# Substitutions in an antibody Fv against an archaeal flavodoxin-like domain-containing protein

Target: MRVAIVVTSEALDGAAKALAEGVGAVGERAERAEEPGDYELVFLGFETKPLKKDARLEALIERADWTGKKVALFCVHSGKAKREETERIVTRLTEKGARVINALNLEKSGGLLGIGGKLGEQEIFRARGFGERTVRNVKGVRIHAGTEKRDRIKGYAKK

Starting Fv: VH: QVQLVQSGAEVKKPGSSVKVSCKASGGTFRNFDISWVRQAPGQGLEWMGGIFPRRGSTNYAQKFQGRVTITADESTSTAYMELSSLRSEDTAVYYCARLNYASGSLHFWGQGTLVTVSS VL: DIVMTQSPDSLAVSLGERATINCKSSQSLDLFPGKLSFLAWYQQKPGQPPKLLIYWASTRASGVPDRFSGSGSGTDFTLTISSLQAEDVAVYYCQQDLNFTITFGQGTKVEIK

The starting site centers on target Arg99, which meets CDR-H3, CDR-L1 and CDR-L3. On one side CDR-H2 covers the target's Asp65–Lys69 loop, and on the other CDR-L1 lies against the helix carrying Glu87 and Val90.

Binder residues are marked VH or VL, and unmarked residues are the target's. Numbering is sequential along each chain. All structures and changes in binding here are computed, not measured. Each variant is built on the best design so far, called the reference.

## CDR-H3 and neighboring loops

The first variant combines VH Y101N and VH S103V. VH Tyr101 packs against Gly68, Lys69 and Arg99 and hydrogen-bonds to Gly68, Lys70 and Arg99, while VH Ser103 grazes Arg99. Per the model, the pair probably impairs recognition severely. No reliable pose emerges, plausibly because asparagine cannot span the surface the ring covers.

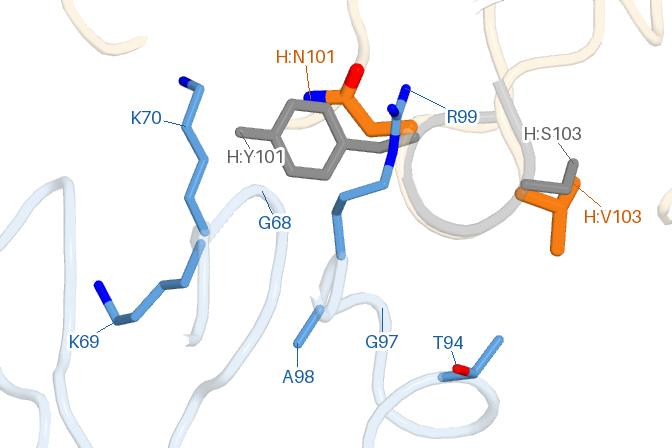
VH Y101N and VH S103V near Gly68, Lys70 and Arg99, with old side chains gray, new ones orange and target residues blue. The close-ups each come from a single predicted structure, whose polar contacts are dashed; the text goes by what most predictions agree on, which may be fewer bonds.

VH S103T and VL L98F replace residues that only brush Arg99. The predicted effect is favorable, and this becomes the reference. Both new side chains stay peripheral, but the pose shifts, bringing VH Ala102 against Gly97 and VL Leu31 against Ile101. The benefit may therefore be indirect.

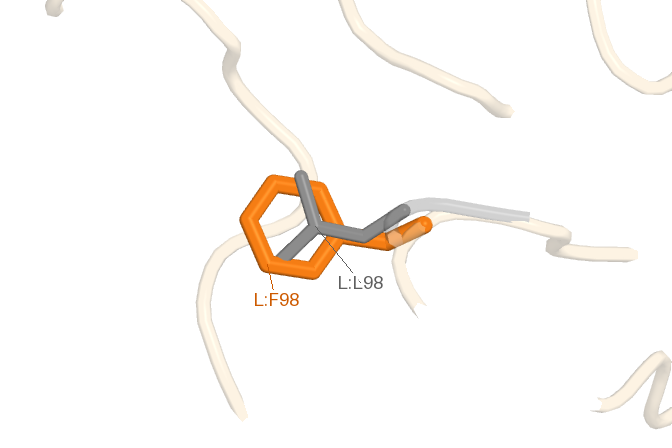
VL L98F, with no target residue close enough to draw.

Next come VH N59I and VH A102K. VH Asn59 grazes Val141, while VH Ala102 sits against Thr94 and Gly97 and hydrogen-bonds through its backbone to Arg99. The modelled binder appears to bind far less tightly. Its placement is uncertain, but lysine may be too long for the alanine's niche.

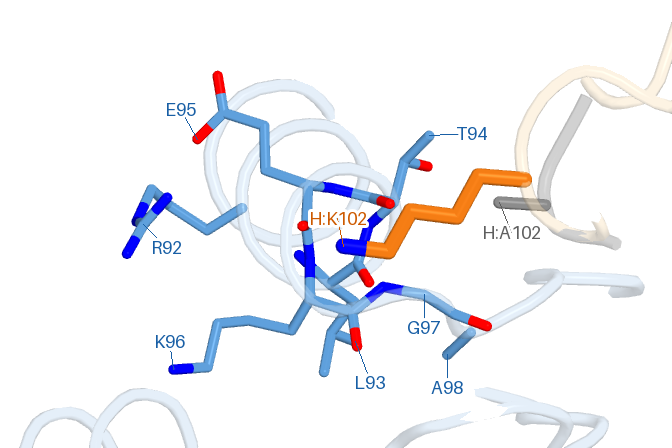
VH A102K laid onto the reference pose, near Thr94, Lys96 and Gly97.

VH G56I and VH G104E replace glycines, the first without steady contact and the second just reaching Arg99. The expected effect is much weaker binding. There is no dependable pose to inspect, though either loop may need glycine's small size or flexibility.

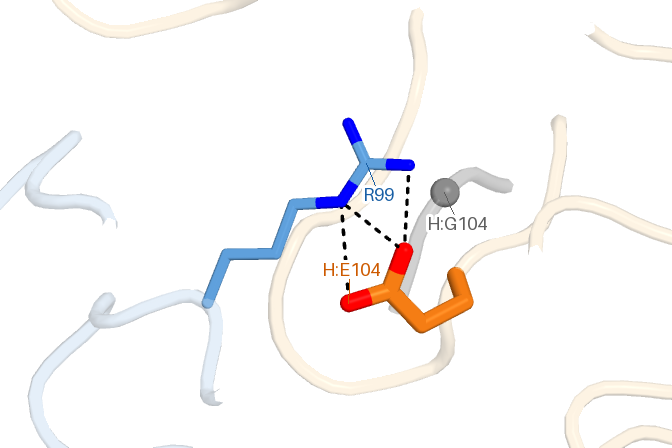
VH G104E beside Arg99.

## Around Gly68 and Arg99

VH R55D, VL F38W and VL D97Y come together. VH Arg55 hydrogen-bonds to the Gly68 backbone, VL Phe38 rests on Arg99, and VL Asp97 forms a salt bridge with it. The predicted consequence is greatly weakened binding, with no settled pose. Losing the charge partner of Arg99 is one plausible cause.

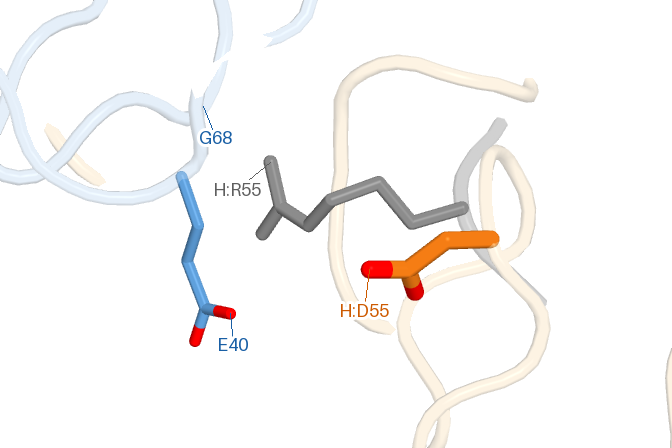
VH R55D laid onto the reference pose, near Glu40 and Gly68.

VH R55Y and VH N59H alter that same Gly68 partner and a glancing contact with Val141. Modelled binding afterward is about unchanged, so the reference stays. VH Tyr55 lies against Glu40 and Gly68 and hydrogen-bonds to Lys69 and the Thr67 backbone. The shifted pose loses the VH Ala102 bond to Arg99 and VL Phe100 packing on Val141, perhaps cancelling those gains.

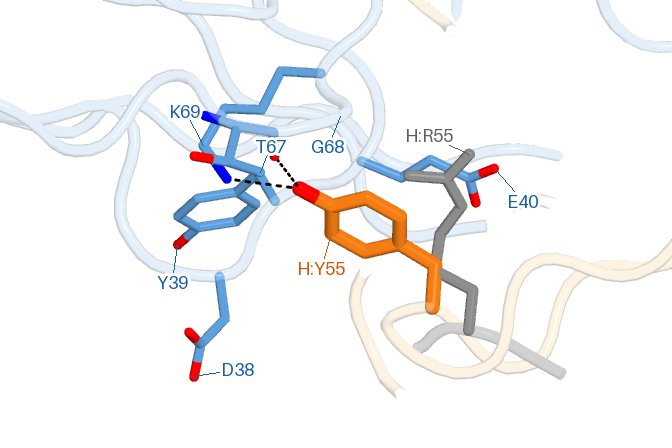
VH R55Y among Glu40, Thr67, Gly68 and Lys69.

VH Y101F removes the hydroxyl that bonds to Lys70, and VL F100W enlarges a ring touching Lys70, Arg99, Ile101 and Val141. Per the model, recognition probably stays intact, and the reference is unchanged. VH Phe101 packs along Gly68–Lys70 and Arg99, suggesting that the hydroxyl is dispensable. VL Trp100 trades Val141 for a hydrogen bond to Asn137.

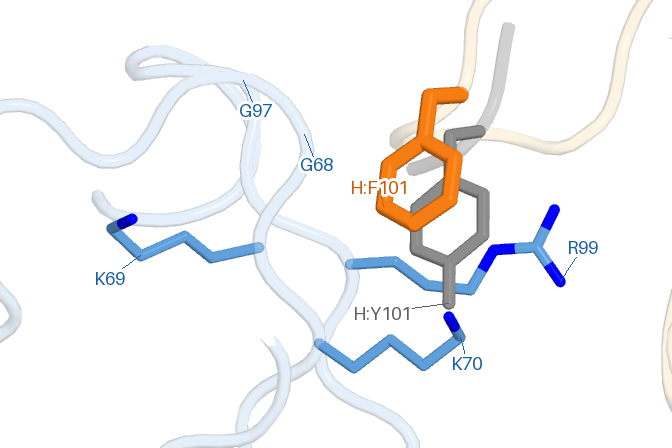
VH Y101F beside Gly68, Lys69, Lys70 and Arg99.

VL F38L replaces a ring resting on Arg99, and VL N99D changes a residue skimming Val141. Binding is expected to get much weaker. No trustworthy pose results, so the cause is open: Arg99 may need a flat aromatic face, or the added charge may be unwelcome.

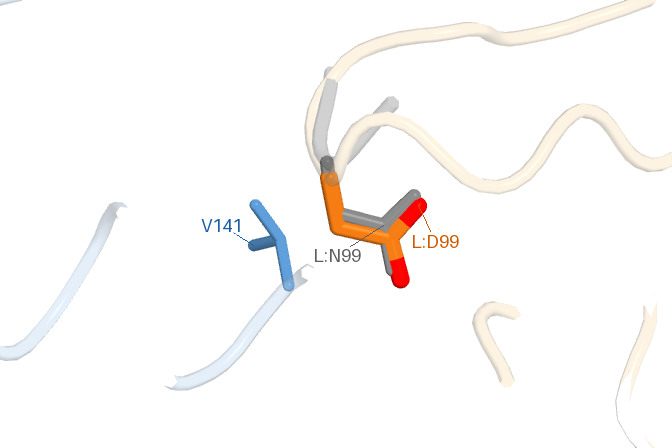
VL N99D laid onto the reference pose, near Val141.

The next variant carries VH N59S, VL L31F and VL F100V. VH Asn59 is marginal, VL Leu31 contacts Val100 and Ile101, and VL Phe100 covers Lys70, Arg99, Ile101 and Val141. In the model, the binder appears to hold far less tightly and finds no clear orientation. Crowding at VL 31 or a gap at VL 100 could be responsible.

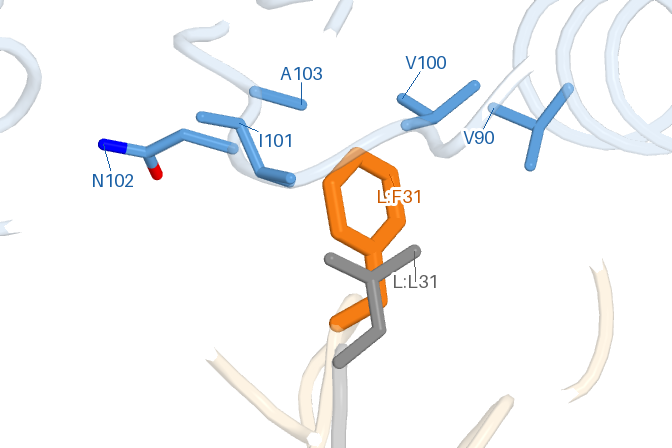
VL L31F near Val90, Val100, Ile101 and Asn102.

## CDR-H2 and the loops facing the helix

VH S57N changes a residue without steady contact, and VH T103E one that skims Thr94 and Arg99. The likely effect, as computed, is far weaker binding. The pose is unresolved, but as with VH G104E, adding an acid near Arg99 does not seem to guarantee a useful salt bridge.

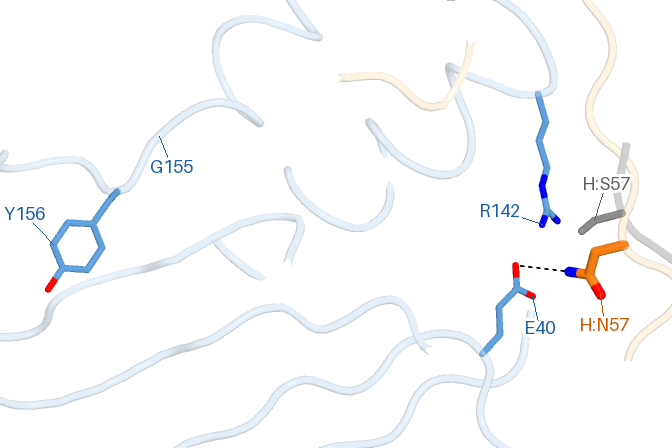
VH S57N near Glu40, Arg142, Gly155 and Tyr156.

VH R55Y returns with VL W56Q, replacing the arginine bonded to Gly68 and a tryptophan lying on Thr94. The predicted consequence is strengthened binding, making this the reference. VH Tyr55 keeps the Gly68 bond and adds packing against Glu40 and Gly68, while VL Gln56 hardly reaches Thr94. The ring may help, but VH R55Y was neutral alongside VH N59H, so it cannot take sole credit.

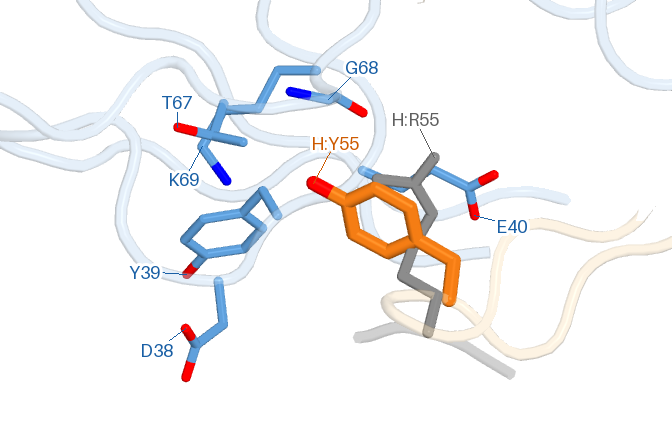
VH R55Y beside Tyr39, Glu40, Gly68 and Lys69.

VL S28N alters a residue with no stable contact, and VL P33I one whose backbone bonds to Arg83. Predicted binding afterward is reduced. VL Ile33 keeps that bond, but the pose moves and VH Tyr55 loses its bond to Gly68. Proline's rigidity may help position the binder.

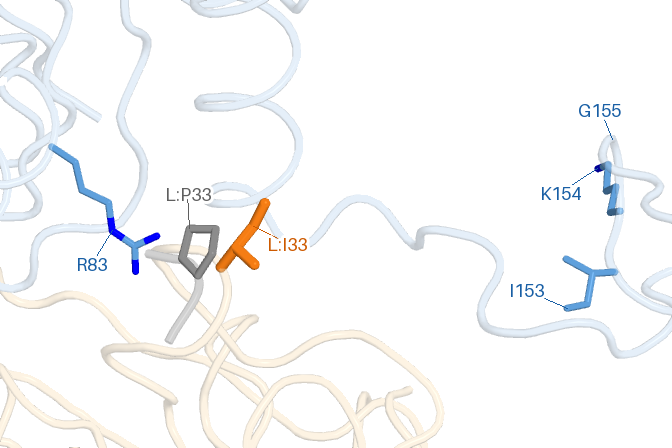
VL P33I with Arg83, Ile153, Lys154 and Gly155.

VH Y101F and VH A102S change the tyrosine bonded to Lys70 and the alanine against Thr94 and Gly97. Per the model, recognition is probably preserved, and the reference stands. VH Phe101 retains the ring's packing, and VH Ser102 hydrogen-bonds to the Thr94 backbone. Serine seems small enough for this niche.

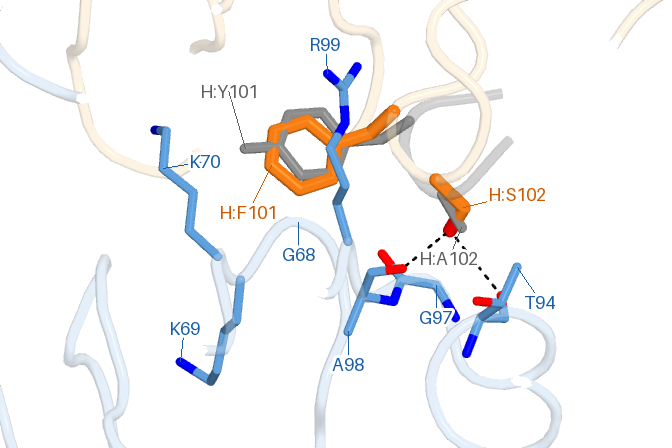
VH Y101F and VH A102S near Lys70, Thr94, Ala98 and Arg99.

VH Y55F takes the hydroxyl from the tyrosine bonded to Gly68, and VH S57L replaces a serine grazing Arg142. The computed effect is unfavorable. VH Phe55 still packs but loses the hydrogen bond, and VH Leu57 merely brushes Glu40, Lys70 and Arg142. This charged patch probably prefers polar partners.

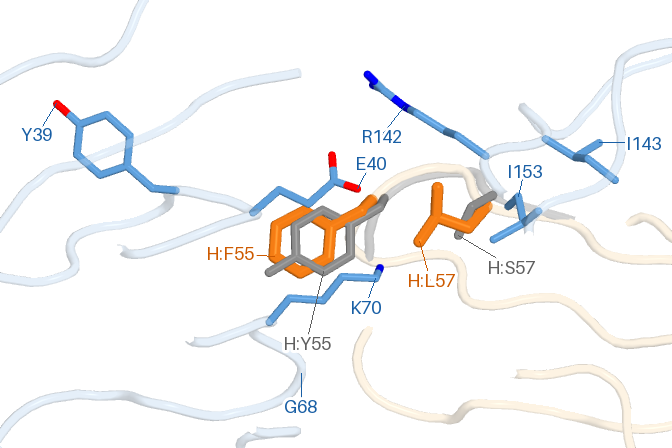
VH Y55F and VH S57L near Glu40, Gly68 and Arg142, with the reference laid onto the new pose.

VL F32V and VL L36I both change residues resting on Val90, and VL Phe32 also reaches Glu87 and Ala103. The modelled binder appears to bind much less tightly. VL Ile36 keeps its Val90 contact, whereas VL Val32 only grazes Arg83. Lost aromatic coverage of the helix is the likelier cause.

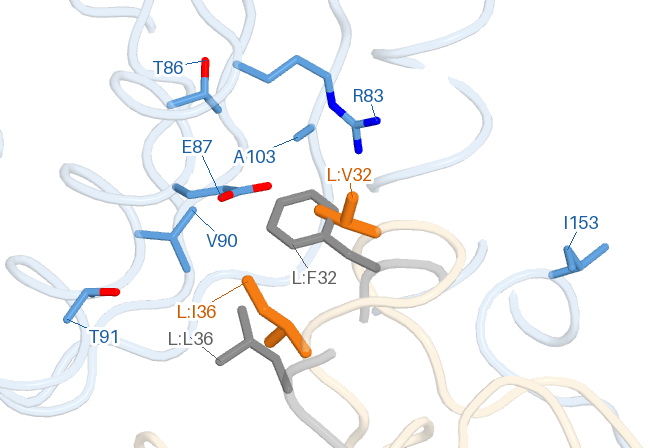
VL F32V and VL L36I near Arg83, Glu87, Val90 and Ala103.

## The VH face of the interface

VH F52N, VH P53F and VH Y101F are combined next. VH Phe52 rests on Gly68, VH Pro53 has no steady contact, and VH Tyr101 spans Gly68–Lys70 and Arg99. The expected effect is stronger binding, and this becomes the reference.

VH Asn52 hydrogen-bonds to the Gly68 backbone, while VH Phe53 packs against Ile153 and bonds through its backbone to Lys149. In the shifted pose, VH Ile51 also meets Ile153 and VH Arg54 gains a salt bridge to Asp38, though VH Tyr55 loses its Gly68 bond. Earlier variants containing VH Y101F were neutral, so the CDR-H2 pair plausibly contributes, although nothing isolates it.

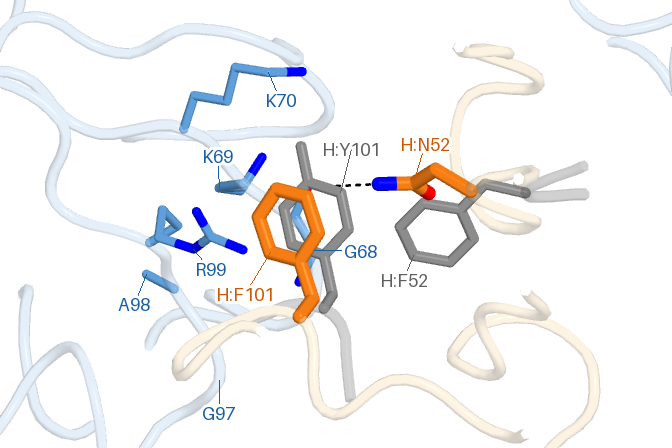
VH Y101F and VH F52N near Gly68, Lys69, Lys70 and Arg99.

VH I51V shortens a side chain touching Arg152 and Ile153, and VH F101G removes the ring over Gly68–Lys70 and Arg99. The predicted consequence is severely weakened binding. VH Val51 has no steady contact, VH Gly101 scarcely reaches Arg99, and VH Asn52 and VH Phe53 lose their holds as the pose shifts. The ring may anchor the surrounding interface, though the shorter VH 51 could also matter.

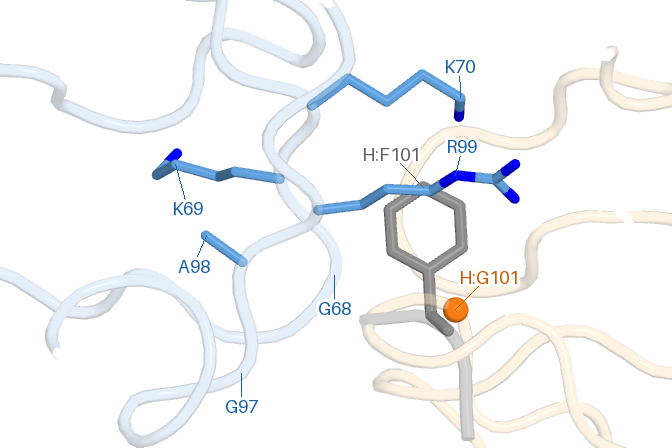
VH F101G beside Gly68, Lys69, Lys70 and Arg99.

## The whole interface

The best design carries VH F52N, P53F, R55Y, Y101F and S103T, plus VL W56Q and L98F. It is predicted to bind far better than the start, with a confidently modelled interface.

Its sequence: VH: QVQLVQSGAEVKKPGSSVKVSCKASGGTFRNFDISWVRQAPGQGLEWMGGINFRYGSTNYAQKFQGRVTITADESTSTAYMELSSLRSEDTAVYYCARLNFATGSLHFWGQGTLVTVSS VL: DIVMTQSPDSLAVSLGERATINCKSSQSLDLFPGKLSFLAWYQQKPGQPPKLLIYQASTRASGVPDRFSGSGSGTDFTLTISSLQAEDVAVYYCQQDFNFTITFGQGTKVEIK

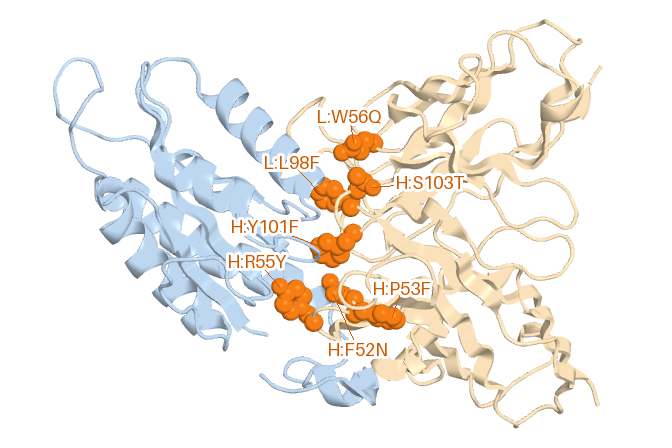
The final complex, with the target pale blue, the binder pale orange and substituted side chains as orange spheres.

The predictions favor surrounding Arg99 with aromatic rings at VH 101, VL 38 and VL 100 and an acid at VL 97. Tyrosine or phenylalanine serves at VH 101, next to a small residue at VH 102. Around Val90 they favor hydrophobic cover from VL Leu31, VL Phe32 and VL Leu36.

In CDR-H2, the favored arrangement puts hydrogen-bonding VH Asn52, VH Arg54 and VH Tyr55 against the Gly68 loop and nearby acids, with hydrophobic VH Ile51 and VH Phe53 on Ile153. Framework residues VH Ala72 and VH Glu74 add backbone pairing with the Arg152–Lys154 stretch.

The predictions disfavor replacing the rings on Arg99 or Val90 with smaller, nonaromatic side chains, adding charge at VH 102–104, and stripping polar groups from VH 55 and VH 57. Because the substitutions come in groups, each single-position preference remains an inference.